# Changes to a minibinder against the PI3Kδ Ras-binding domain

Target sequence: NRALLVNVKFEGSEESFTFQVSTKDVPLALMACALRKKATVFRQPLVEQPEDYTLQVNGRHEYLYGSYPLCQFQYICSCLHSGLTPHLTMVH

Starting binder sequence: SAADKRRLYRLILRLNRLESDLIEMLFYLPKTEPNARLFARLNQAAGEVEEALAEVIDAYAGNDSARLAEFAARVERLEAIVAGLMRIVRAILQ

The target was the Ras-binding domain of human phosphatidylinositol 4,5-bisphosphate 3-kinase catalytic subunit delta (PI3Kδ). The site comprised a strand surface (A3 to L5, N7, S16 to T18, Q20), a helical patch (K37, V41, F42) and adjoining loops (E14, E15, R43, G83 to T85). The 94-residue binder laid helix 1 across this site, while helix 2 reached target R43.

Nothing was measured in the lab; the structures and the effect of every change were a model's predictions. Each step was made on, and compared with, the best design so far, called the template.

## 1. N16H+A54D+I57S

For N16H+A54D+I57S, the model expected binding to rise slightly. On helix 1, H16 kept the asparagine's hydrogen bond to the target S16 backbone and its packing against target F17. On helix 2, A54 had only grazed target R43, whereas D54 formed a salt bridge and a backbone hydrogen bond with it. S57 lay against that arginine as I57 had, and added a hydrogen bond to the target V41 backbone. Binder Y60 and A61 also gained contact with target F42 and R43, respectively.

A better fit of helix 2 may explain the gain, although no change was isolated. This variant became the template.

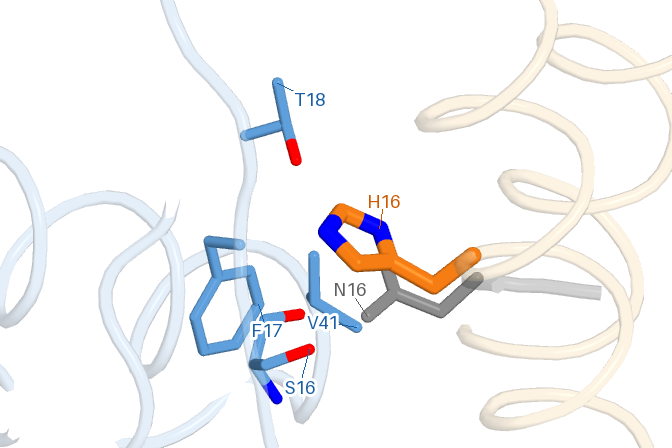
N16H beside target S16, F17, T18 and V41, with the old side chain gray, the new one orange and target residues blue. Dashes in these pictures mark polar contacts in a single prediction; the discussion ignores those that don't recur across predictions.

## 2. R10Y+E24Q

Variant R10Y+E24Q showed essentially no change in predicted affinity. On helix 1, R10 had no lasting partner, and Y10 only brushed target E14. Q24 rested against target L5 as E24 had, suggesting that this contact needed no charge. Binder H16 traded its hydrogen bond for contact with target V41, and binder L13 left target E14. The template was kept.

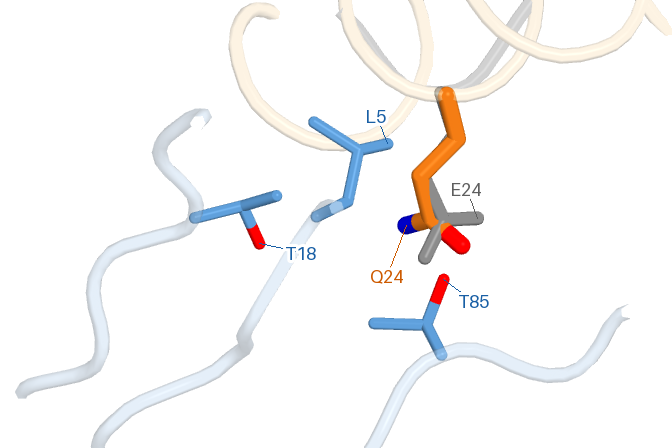
E24Q with target L5, T18 and T85.

## 3. L13V+F71Y

The model predicted that L13V+F71Y left the interface about as strong as before. The smaller V13 still reached target E14 and E15 from helix 1, and position 71 on helix 3 made no stable target contact with either ring. Binder Y9 gained a hydrogen bond to the target backbone, while binder H16 and Y28 each lost one. Neither change was carried forward.

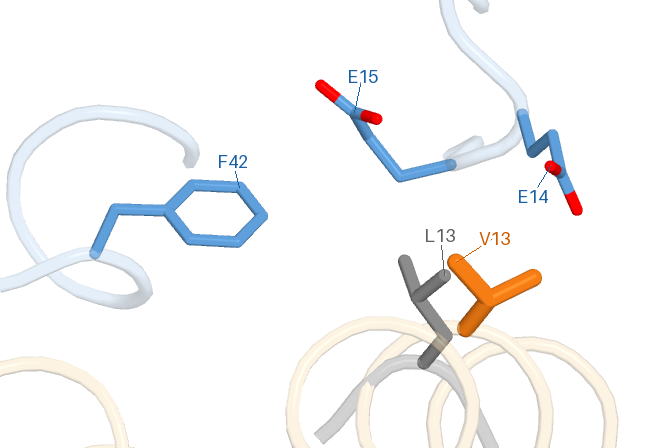
L13V with target E14, E15 and F42.

## 4. I23Y+F27E

For I23Y+F27E, the model expected binding to fall sharply. On helix 1, Y23 preserved the isoleucine's contacts with target L5 and T18. F27 had covered target A3, L4, L5 and Q20, of which E27 reached only L5. A carboxylate on this largely nonpolar patch was a plausible cause, though the bulkier tyrosine may have contributed. The template stayed.

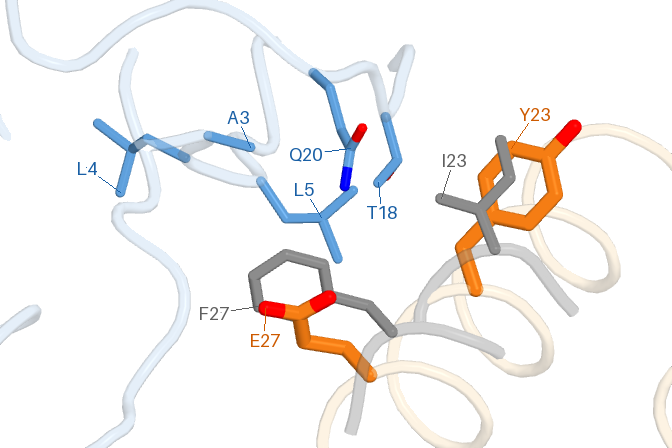
F27E and I23Y with target A3, L4, L5, T18 and Q20.

## 5. Y28K+D54E+D58E

Variant Y28K+D54E+D58E showed a large loss in predicted affinity. In the template, Y28 on helix 1 hydrogen-bonded to the backbone and side chain of target T85, and binder D54 and D58 both formed salt bridges with target R43. The changes replaced the ring with a flexible cation and lengthened both acids. The model could not place this binder reliably, so contacts could not explain the loss. The variant was dropped.

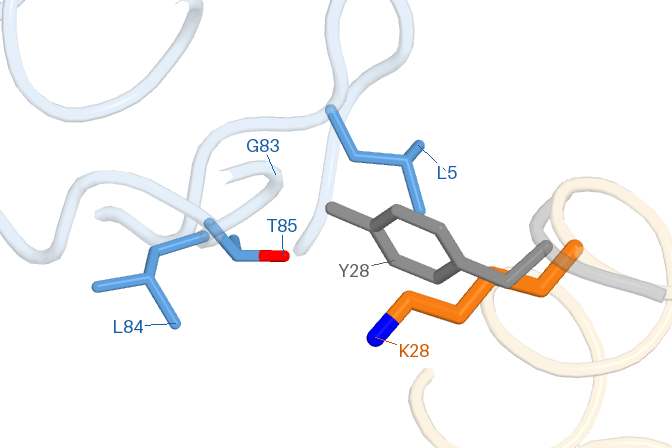
Y28K with target L5, G83, L84 and T85.

## 6. S57G+L93Q

The model predicted that S57G+L93Q preserved the strength of the interface. G57 gave up the serine's hydrogen bond to target V41 and only skimmed target R43, while position 93 on helix 3 remained outside the interface. The salt bridge from binder D54 was among several other contacts lost, so neither of these helix 2 bonds appeared essential. The template was unchanged.

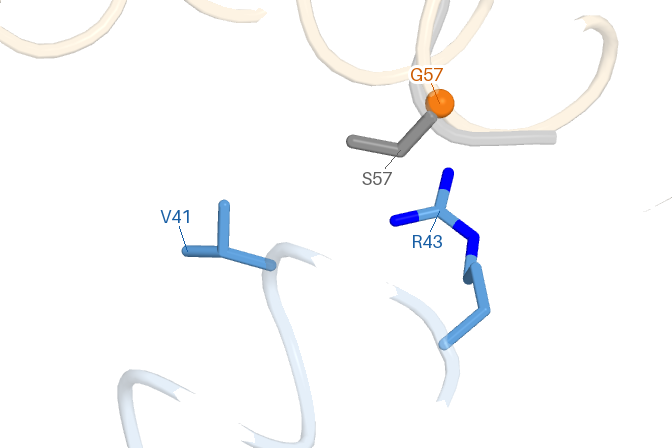
S57G with target V41 and R43.

## 7. I12F+Y28S

For I12F+Y28S, the model expected binding to fall steeply. I12 on helix 1 had rested against target F42, and binder Y28 had bonded to target T85. No dependable arrangement of the new complex emerged. The larger F12 may have crowded the target's helical patch, but its effect could not be separated from the loss of the tyrosine. Both changes were discarded.

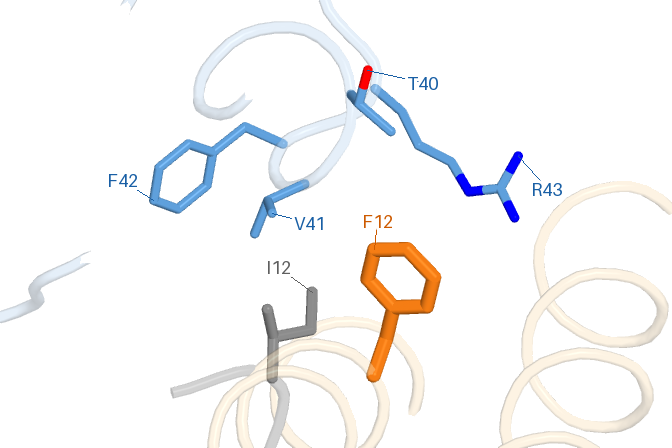
I12F with target T40, V41, F42 and R43.

## 8. H16M+F27H

Variant H16M+F27H showed a gain in predicted affinity. M16 lost the histidine's hydrogen bond but lay along target E15, S16 and F17. H27 kept only target L5 from the patch that phenylalanine had covered. Because position 27 lost contact, the flexible, nonpolar methionine was the likelier source of the gain, though it was not tested alone. Both changes entered the template.

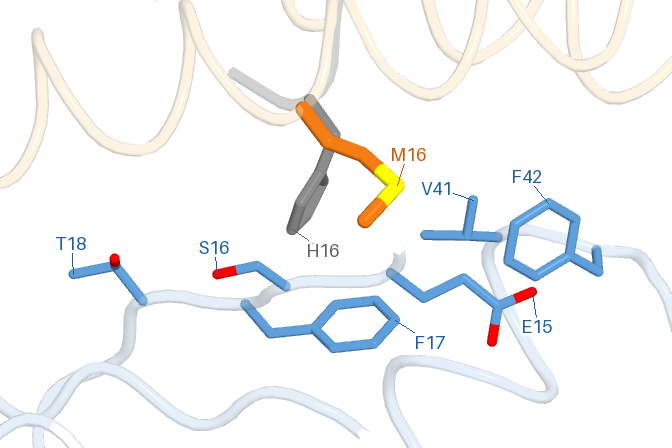
H16M with target E15, S16, F17, T18, V41 and F42.

## 9. S20N+H27F

The model predicted that S20N+H27F slightly strengthened the interface. On helix 1, S20 had hydrogen-bonded to target T18. The longer N20 bonded to the backbone of target S16 and T18 and to the S16 side chain, and sat against target F17 and T18. An amide both donates and accepts hydrogen bonds, which suits an exposed strand. The restored F27 again covered target A3, L4, L5 and Q20. Either change could have helped, and both were carried forward.

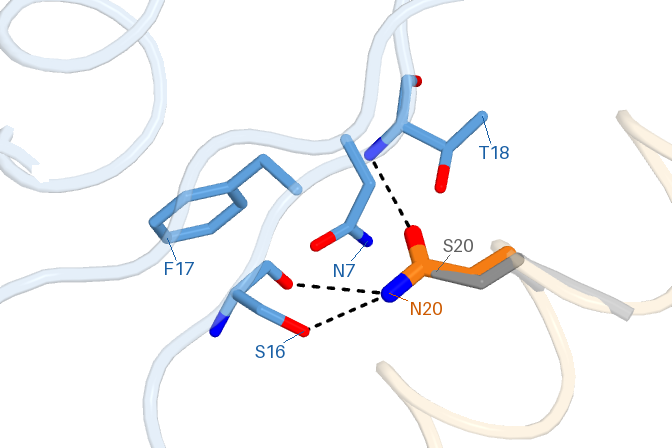
S20N with target N7, S16, F17 and T18.

## 10. N20S+Y28F

For N20S+Y28F, the model expected binding to hold. S20 bonded only to target T18. Lacking the hydroxyl, F28 lost the tyrosine's bonds to target T85 and made only glancing contact with target L5, G83 and T85. The lost hydrogen bonds apparently counted for little. The template retained N20 and Y28.

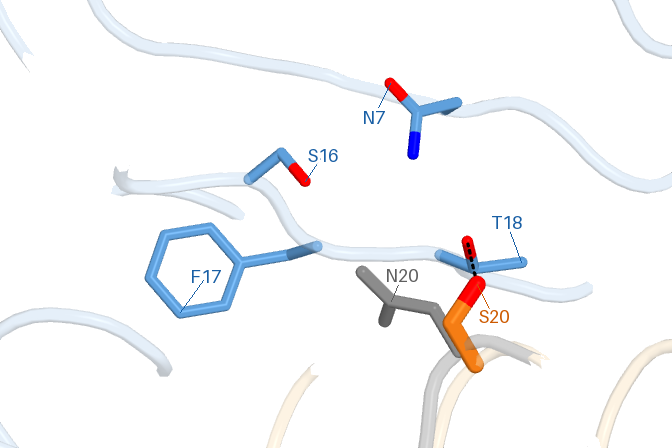
N20S with target N7, S16, F17 and T18.

## 11. E19W+E24M

Variant E19W+E24M showed a loss in predicted affinity. E19 on helix 1 had formed a salt bridge with target K37, whereas W19 merely grazed target T18. M24 stayed against target L5 but lost the glutamate's hydrogen bond to target T85. Since position 24 had tolerated an uncharged residue in step 2, the missing salt bridge was the stronger suspect. The variant was set aside.

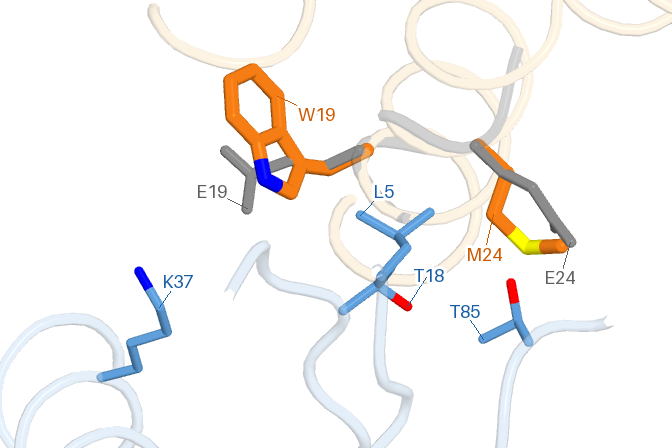
E24M and E19W with target L5, T18, K37 and T85.

## 12. E24H+Y28F+D54G

The model predicted that E24H+Y28F+D54G slightly weakened the interface. H24 still touched target L5 and bonded to target T85, while F28 exchanged its bonds to that threonine for packing against target L5. G54 kept the backbone hydrogen bond to target R43 but could not form the salt bridge. Small polar losses may have added up. The template stood.

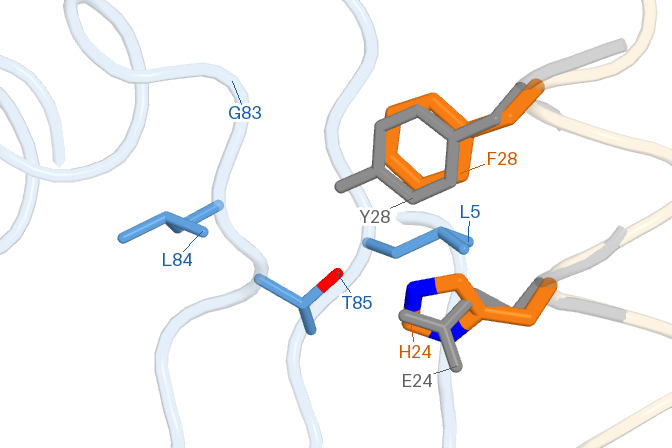
Y28F and E24H with target L5, G83, L84 and T85.

## 13. Y28N+D54G

For Y28N+D54G, the model expected binding to stay about level. N28 made no persistent target contact, binder E24 lost its bond to target T85, and G54 again held target R43 only through the backbone. Both the tyrosine and this salt bridge therefore seemed dispensable, which shifted suspicion toward I12F in step 7 and E24H in step 12. The template was kept.

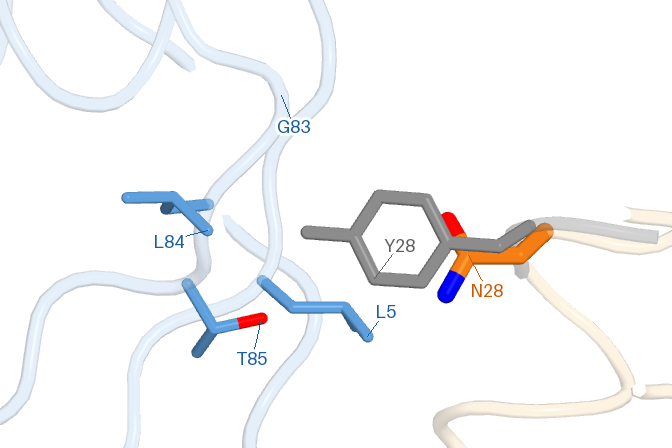
Y28N with target L5, G83, L84 and T85.

## 14. Y9F+F27M

Variant Y9F+F27M showed a large loss in predicted affinity. On helix 1, F9 stayed against target F42 but lost the tyrosine's hydrogen bond and packing with target E15. M27 reached target A3 and L5 but not L4 or Q20. Reduced coverage by position 27 had accompanied a gain in step 8, so the missing Y9 hydroxyl may well have mattered. Neither change was isolated, and neither was kept.

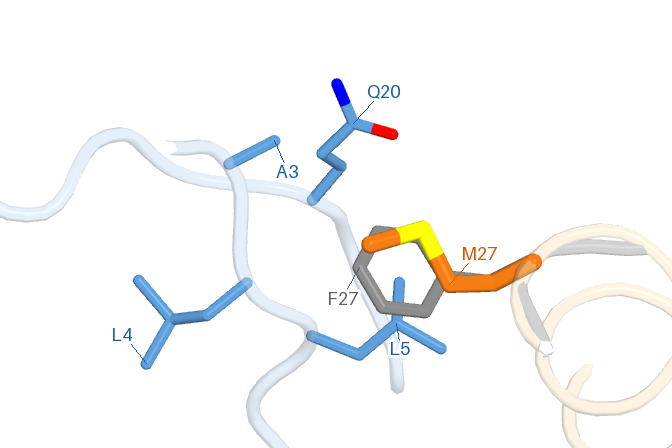
F27M with target A3, L4, L5 and Q20.

## 15. I12W+E19D

The model predicted that I12W+E19D greatly weakened the interface. W12 touched target E15, F17, V41 and F42, where isoleucine had met only the last. The shorter D19 kept its charge but lost the salt bridge to target K37. Binder M16, N20 and L53 each lost some packing, suggesting that the bulky indole gained its contacts at their expense. Either change could have caused the drop, and the template stayed.

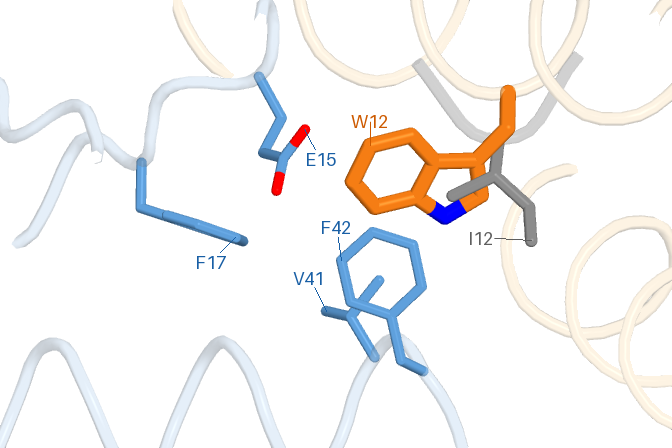
I12W with target E15, F17, V41 and F42.

## 16. E51R+I88E

For E51R+I88E, the model expected binding to hold. Neither position 51 on helix 2 nor position 88 on helix 3 engaged the target before or after, which probably explained why the new charges were tolerated. Binder M16 shifted from target E15 toward target K37 and V41. The changes were not adopted.

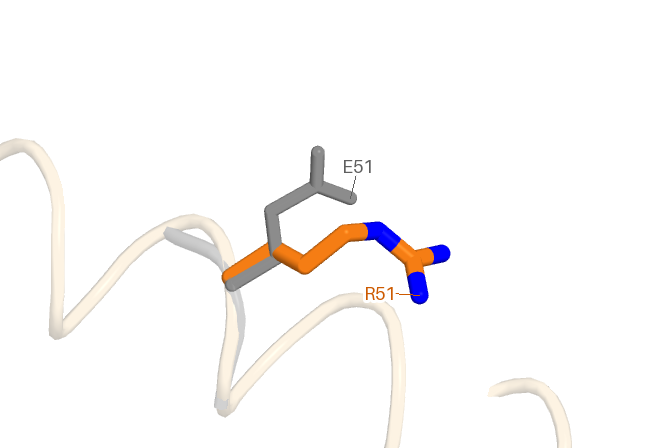
E51R, with no target residue close enough to be drawn.

## The final design

The template from step 9 was the best overall. It differed from the start by N16M+S20N+A54D+I57S and was predicted to bind far better.

Final binder sequence: SAADKRRLYRLILRLMRLENDLIEMLFYLPKTEPNARLFARLNQAAGEVEEALDEVSDAYAGNDSARLAEFAARVERLEAIVAGLMRIVRAILQ

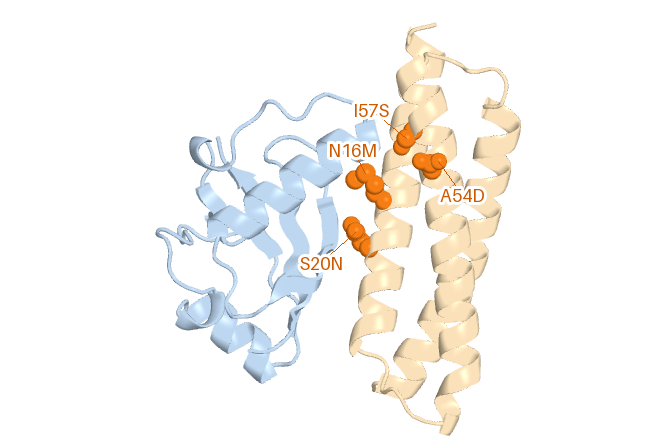
The final complex, with the target pale blue, the binder pale orange and the side chains that differ from the start as orange spheres.

## What this target wants from a binder

Helix 1 carried most of the interface. Because changes always came in groups, each preference is an inference. The predictions favored nonpolar packing from binder I12 against target F42, binder M16 against target F17, binder I23 against target L5 and T18, and binder F27 over target A3, L4, L5 and Q20. The favored polar partners were tyrosine at binder position 9 for target E15, and glutamate at 19, long enough to reach target K37. Asparagine at 20 matched the target strand, although serine also served.

On helix 2, the predictions favored aspartates at 54 and 58 and a small residue at 57 around target R43, with glycine tolerated at 54 or 57. Binder positions 10, 13, 51, 71, 88 and 93 accepted the substitutions tried, and position 28 accepted phenylalanine or asparagine.

The binder changes to avoid were those found in variants with plain or large predicted losses: aromatics at 12, tryptophan or aspartate at 19, glutamate or methionine at 27, and Y9F. I23Y, E24M, Y28S and the combination Y28K+D54E+D58E also called for caution.